# An antibody Fv against an ABM domain protein

The binder covers a patch of helix and neighbouring strand on an ABM domain-containing protein from Comamonadaceae. This surface mixes charged side chains, such as lysine and aspartate, with nonpolar ones, such as proline, valine and leucine.

Target sequence: MRAVMVRYRVKPEMAAENERLVRAVYAELQAVKPAGLSYQTHKLADGVSFVHVAMYGDGVLESPLPGLTAFKAFTADIKARCDELPVTQELQPIGFFSSLS

Starting antibody Fv: VH: DVQLQESGPGLVKPSQSLSLTCSVTGYSIDNSYEWSWIRQFPGNKLEWMGYISANGKTYFNPSLKSRFSITRDTSKNQFFLKLNSVTTEDTATYYCTREMPFSSAFDFWGQGTSVTVSS VL: DIQLTQTTSSLSASLGDRVTISCRASQDIRDYVNWYQQKPDGTVKLLIYYTSGLHSGVPSRFTASGSGRDYSLAISNLEQEDIATYFCQQSRNEPSTFGGGTKLEIK

Binder residues carry H: for the heavy chain or L: for the light chain, while target residues have no prefix. Numbering runs sequentially along each chain and follows no antibody scheme. All structures and binding effects here are computed, not measured.

## CDR-H3 and the light chain's edge

The first step is H:S104L, in CDR-H3. Once it is made, the predicted interaction with the target is strengthened. Serine only grazes Lys79, whereas leucine rests against both Lys79 and Leu85. Lysine has a long hydrocarbon stem beneath its charge, so these two residues probably offer a nonpolar surface that leucine can cover. This design becomes the current lead.

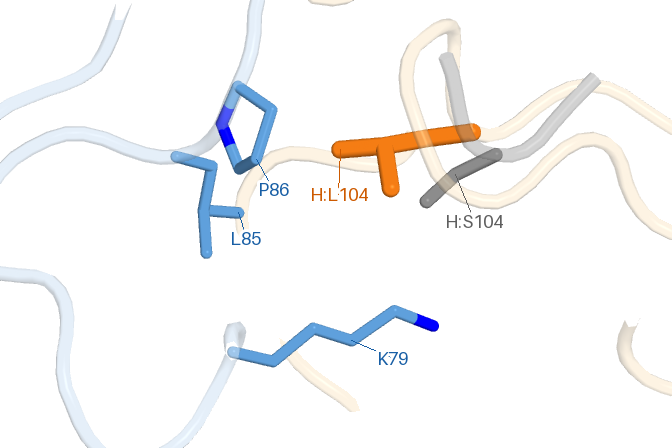
H:S104L beside Lys79, Leu85 and Pro86, with the old side chain gray, the new one orange and target residues blue. Each close-up shows one of several predicted models, with close polar atoms joined by dashes; a bond that most other predictions lack is treated as absent in the text.

If H:S32D, H:S103G, H:L104Q and L:Y50A are applied together, predicted binding goes down sharply. In CDR-H1, H:Ser32 nestles among Pro66, Phe71 and Lys72, with hydrogen bonds to Thr75 and the Pro66 backbone. Aspartate keeps only a faint touch on Pro66, and nearby H:Asp30 loses its bonds to Lys72.

Glutamine at H:104 gives up Lys79, alanine at L:50 hardly reaches Val87, and H:103 stays marginal. With so much disturbed, no single replacement can be blamed.

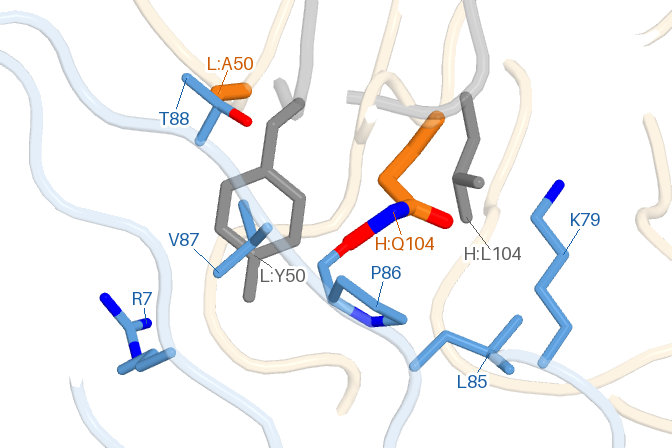
H:L104Q and L:Y50A near Lys79, Leu85, Val87 and Thr88.

If the binder is given H:K57S and L:Y32F, it will likely bind much worse. Serine cannot keep the salt bridge from H:Lys57 to Asp77. Phenylalanine still lies against Leu85 and Val87, but lacks the hydroxyl through which L:Tyr32 bonds to the Leu85 backbone. Either polar loss could matter, and this step cannot separate them.

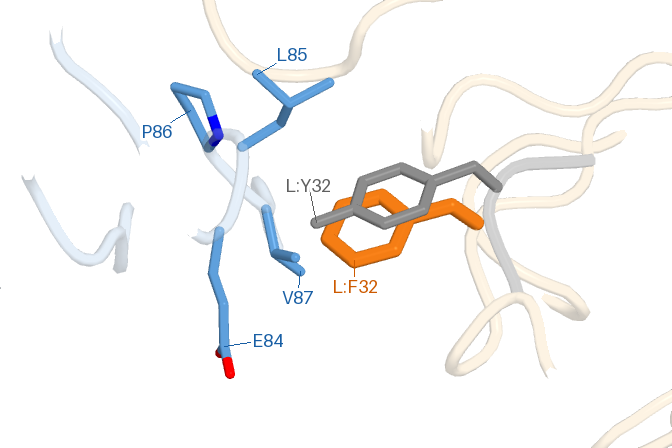
L:Y32F beside Glu84, Leu85, Pro86 and Val87.

My read on L:Y50N is a probable loss in affinity. Asparagine still touches Val87 and even adds a hydrogen bond to the Thr88 backbone. The tyrosine ring presumably covers the valine better, and a new bond may earn little when its partners must first shed water. The current lead keeps its tyrosine.

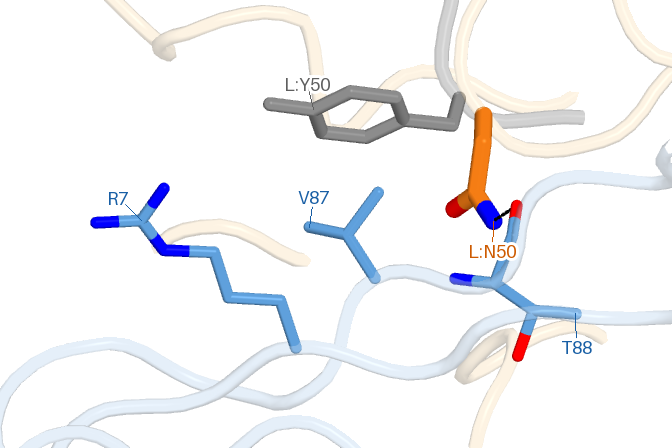
L:Y50N near Arg7, Val87 and Thr88.

## CDR-H1 and CDR-H2 along the helices

Once H:S32A and H:S53N are made, the modelled interaction is strengthened. Alanine gives up the hydrogen bond to Thr75 but retains the backbone bond to Pro66 and the fit against Pro66, Phe71 and Lys72. A methyl group plausibly suits this largely nonpolar niche. At H:53, where serine has no lasting contact, asparagine reaches the Ala76 backbone with a hydrogen bond. Either could supply the gain, and both join the current lead.

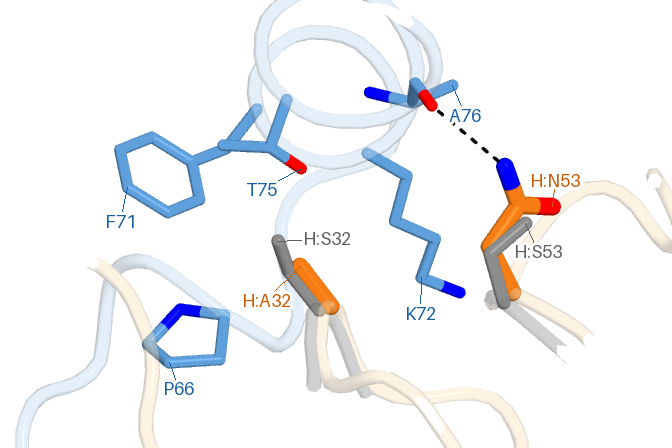
H:S32A and H:S53N with Pro66, Phe71, Lys72, Thr75 and Ala76.

If H:Y33L, H:N55R, H:K57G and L:S91M are applied, predicted binding stays flat. Arginine at H:55 spreads over Lys72, Ala73 and Ala76, which asparagine only brushes. Meanwhile H:33 leaves Pro66, H:57 loses its salt bridge to Asp77, and L:91 remains at the fringe of Leu85. Gains and losses may cancel, and the current lead is unchanged.

The salt bridge evidently can be spared in this setting. That makes the L:Tyr32 hydroxyl the likelier explanation for the earlier drop with H:K57S and L:Y32F.

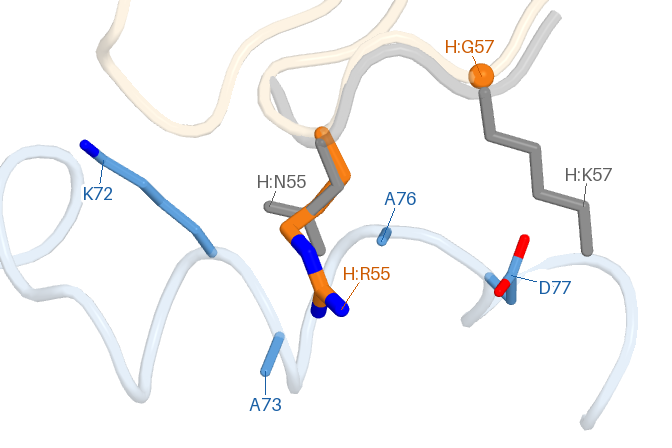
H:N55R and H:K57G near Lys72, Ala73, Ala76 and Asp77.

## Around Lys79 and Pro66

Given L:S96Y, the binder will likely bind no differently. Serine has no stable contact, while the longer tyrosine forms a hydrogen bond to Lys79. That lysine already pairs with H:Glu34 and H:Glu99, so another polar partner may add little. The replacement is not taken up here.

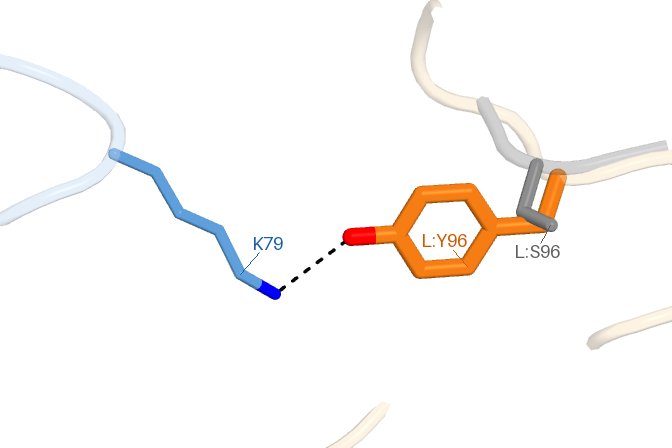
L:S96Y and the target's Lys79.

For H:N31S with H:A32D, my read is probably a large loss in affinity. Serine at H:31 has less hold on Pro66 than asparagine. Aspartate at H:32 still touches Pro66, but loses the backbone bond and the contacts with Phe71 and Lys72. H:Tyr33, H:Ala54 and H:Phe102 shed contacts too. Aspartate here has now twice accompanied a steep fall, suggesting that the niche accepts a carboxylate poorly.

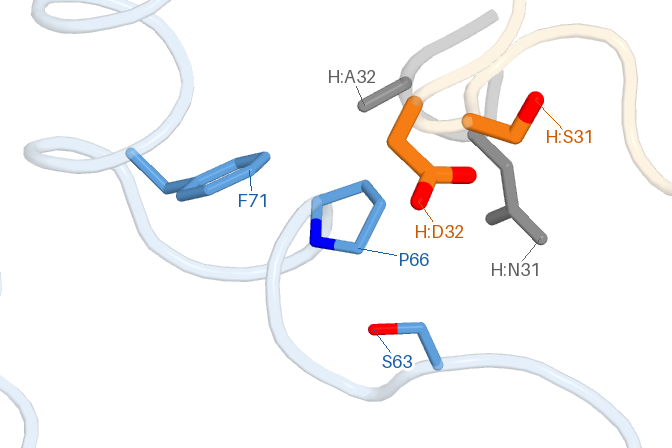
H:A32D and H:N31S near Ser63, Pro66 and Phe71, with the old binder laid onto the new pose.

Once H:N31D and H:A32T are made, the predicted interaction is badly undermined. Aspartate at H:31 maintains contact with Pro66. Threonine at H:32 touches Pro66 and Phe71, but the backbone bond and Lys72 contact vanish, while H:Tyr27 leaves Glu62 and H:Tyr33 leaves Pro66. Even threonine's small branch may push the loop off its seat, although the new charge at H:31 could contribute.

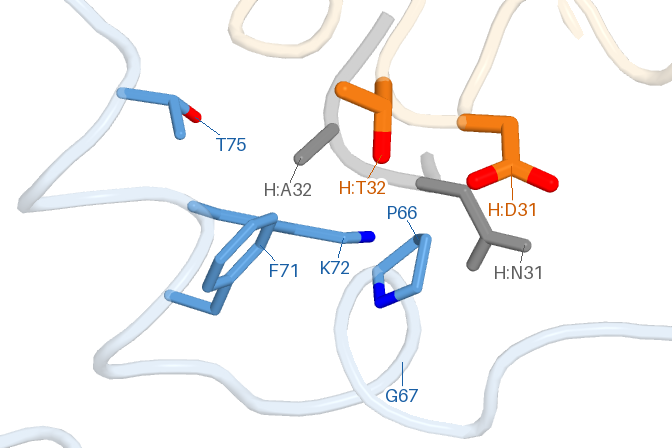
H:A32T and H:N31D beside Pro66, Gly67, Phe71, Lys72 and Thr75.

## The charged face: Lys72, Asp77 and Lys79

If H:D30T, H:E34M, H:Y59W and L:E94L are applied, binding is expected to go down steeply. Threonine keeps the backbone hydrogen bond to Lys72 but cannot replace aspartate's salt bridge. Methionine lies against Lys79 without balancing its charge as glutamate does. Tryptophan drops the hydrogen bond from H:Tyr59 to Asp77, and L:94 loses its slight touch on Lys79. Removing acidic partners from the lysines is a plausible cause, though none is tested alone.

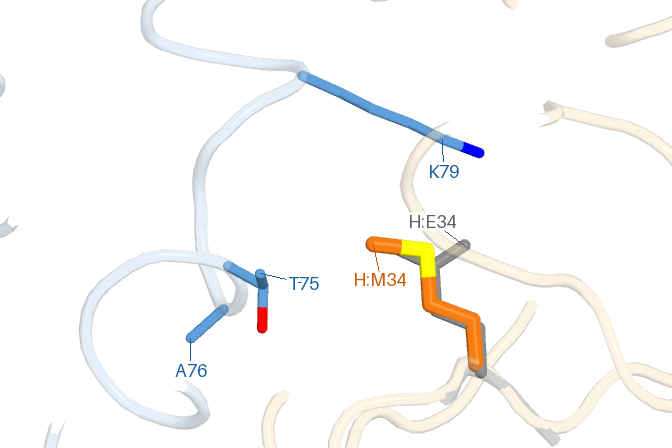
H:E34M near Thr75, Ala76 and Lys79.

With H:Y33D and H:Y59V, the binder will likely bind about as well as the current lead. The tyrosines touch Pro66 and bond to Asp77, respectively, and neither new residue holds a contact. Both interactions therefore look dispensable, but the pair brings no gain and is set aside.

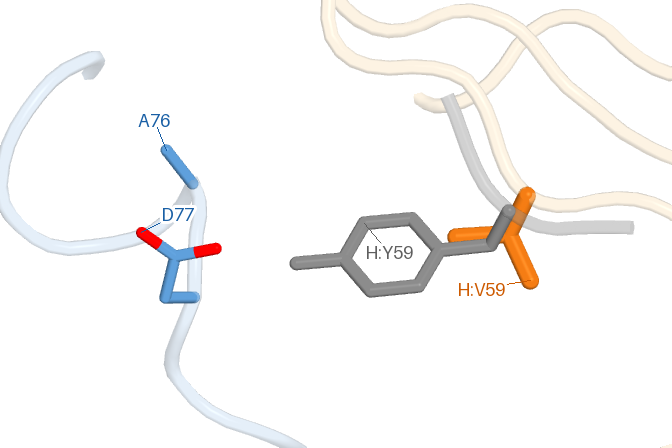
H:Y59V near Ala76 and Asp77.

My read on H:Y59P is probably no real difference in affinity. The hydrogen bond to Asp77 disappears again, this time with no other replacement to mask the effect. Water may serve that aspartate about as well as the tyrosine does. H:Tyr59 stays.

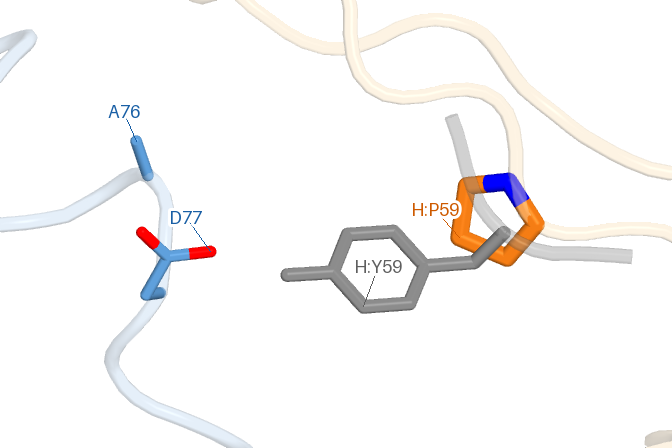
H:Y59P near Ala76 and Asp77.

## Between helix and strand

Once H:N55L, H:P101T, H:F102L and L:S96Y are made, the predicted interaction is strengthened. Leucine at H:55 turns a glancing contact into nonpolar packing against Ala76. H:101 exchanges a light touch on Thr88 for equally light ones on Thr75, Ile78 and Lys79.

At H:102, leucine gives up Phe71, Phe74 and the backbone-to-backbone bond with Thr88. It keeps another hydrogen bond to Thr88 and stays among Val6, Thr75, Ile78 and Pro86. H:Ser103 now bonds to Thr88, and L:Tyr96 to Lys79.

A smaller side chain and the removal of proline may let CDR-H3 settle more comfortably. L:S96Y was neutral alone, so the gain probably involves the heavy-chain replacements, but their shares are unknown. All four enter the current lead.

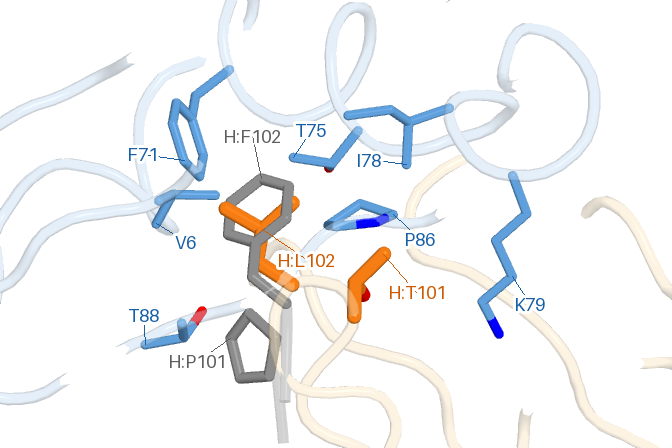
H:F102L and H:P101T among Val6, Phe71, Thr75, Ile78, Lys79, Pro86 and Thr88.

If L:N93K is applied, modelled binding stays flat. Neither asparagine nor lysine makes a lasting contact from this CDR-L3 position, so the added charge apparently has nothing to act on. It is not kept.

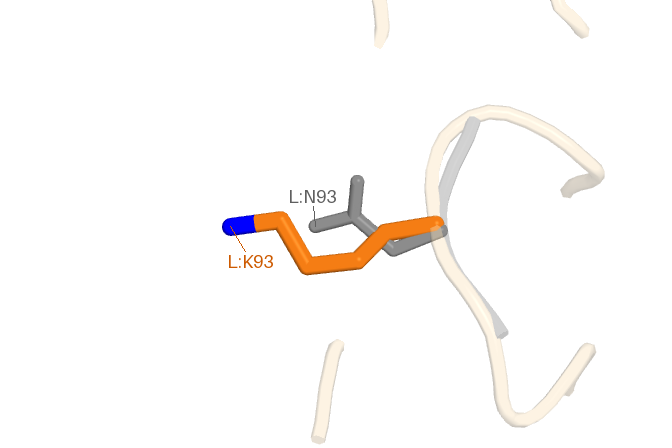
L:N93K, with no target residue close enough to be drawn.

Given H:L55F, H:S103G, L:Y32K and L:Y50F, the binder will likely bind far worse. Phenylalanine at H:55 extends to Lys72 and Ala73, but glycine at H:103 forfeits the bond to Thr88. Lysine at L:32 preserves the backbone hydrogen bond to Leu85 and the Val87 contact, yet no longer packs against Leu85.

Phenylalanine at L:50 touches Val87 and Gln89 but loses the hydrogen bond that tyrosine makes to Arg7 in the current lead. The combined losses along the strand may explain the fall.

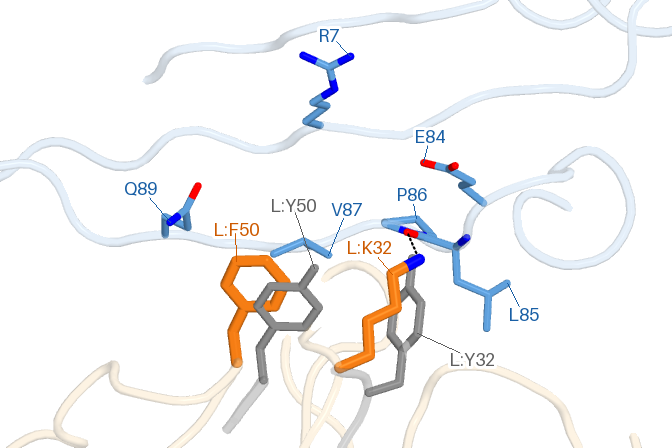
L:Y32K and L:Y50F near Arg7, Leu85, Val87 and Gln89.

My read on H:L104I is a probable loss in affinity. Both isomers touch Lys79 and Leu85, so the contacts do not explain the difference. Isoleucine branches closer to the backbone, which may fit this loop less well. Leucine stays.

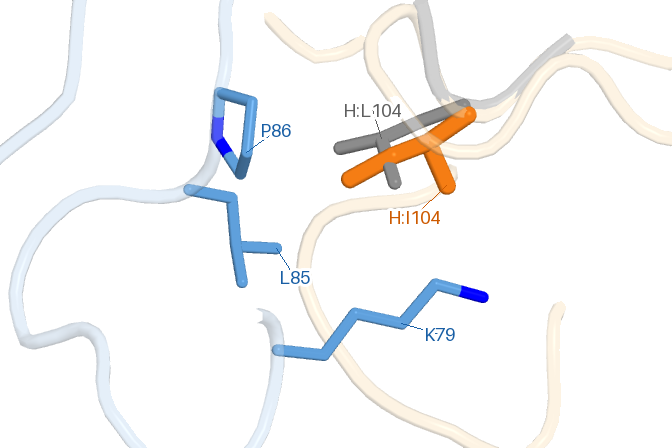
H:L104I beside Lys79, Leu85 and Pro86.

Once H:A32L and H:L104Y are made, the predicted interaction is severely undermined. Tyrosine retains Lys79 and Leu85 and adds both packing and a backbone hydrogen bond at Pro86. Leucine at H:32, however, loses Phe71, Lys72 and the backbone bond to Pro66, while H:Tyr27, H:Asn31 and H:Tyr33 lose their contacts. This resembles the earlier disruptions of CDR-H1 and suggests crowding at H:32, though tyrosine's bulk may also cost something.

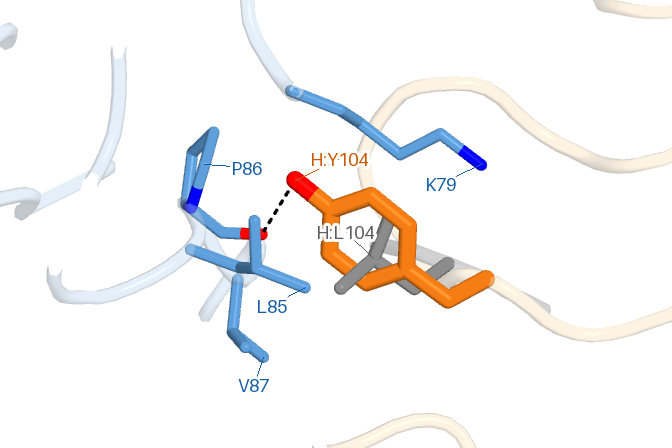
H:L104Y beside Lys79, Leu85, Pro86 and Val87.

## What this surface asks of a binder

The best design carries H:S32A, H:S53N, H:N55L, H:P101T, H:F102L, H:S104L and L:S96Y. It is predicted to bind far better than the starting Fv, and its interface is modelled with confidence.

Final sequence: VH: DVQLQESGPGLVKPSQSLSLTCSVTGYSIDNAYEWSWIRQFPGNKLEWMGYINALGKTYFNPSLKSRFSITRDTSKNQFFLKLNSVTTEDTATYYCTREMTLSLAFDFWGQGTSVTVSS VL: DIQLTQTTSSLSASLGDRVTISCRASQDIRDYVNWYQQKPDGTVKLLIYYTSGLHSGVPSRFTASGSGRDYSLAISNLEQEDIATYFCQQSRNEPYTFGGGTKLEIK

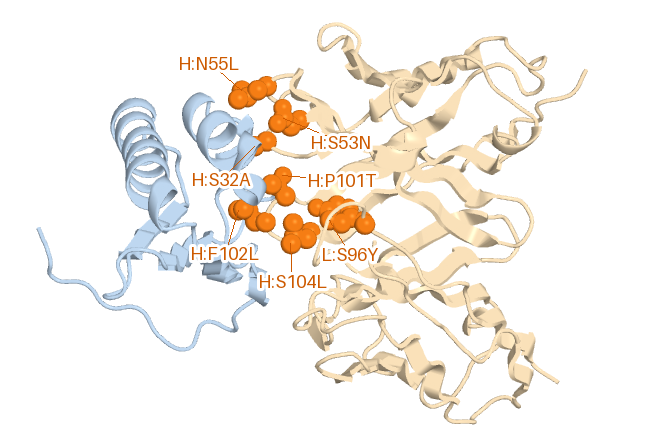
The whole final complex, with the target pale blue, the binder pale orange and side chains that differ from the start as orange spheres.

The predictions favor nonpolar side chains of the right size at the core. H:32 should stay tiny, alanine or serine, so its backbone can meet Pro66. Leucine at H:104, covering Lys79 and Leu85, is the one gain shown in isolation. Leucines at H:102 and H:55 and asparagine at H:53 are supported as parts of combinations.

Around that core, they favor tyrosines at L:32 and L:50 over Leu85 and Val87, and serine at H:103 beside Thr88. Acidic residues at H:30 and H:34 appear worth keeping opposite Lys72 and Lys79, while H:Glu99 also pairs with Lys79 but is untested. H:33, H:59 and L:93 look tolerant of change.

The predictions argue against charge, branching or bulk at H:32, isoleucine at H:104, removing the light-chain tyrosine rings and stripping the acids that face the lysines. An extra hydrogen bond is not expected to help unless the surrounding fit survives, and even then it may add nothing.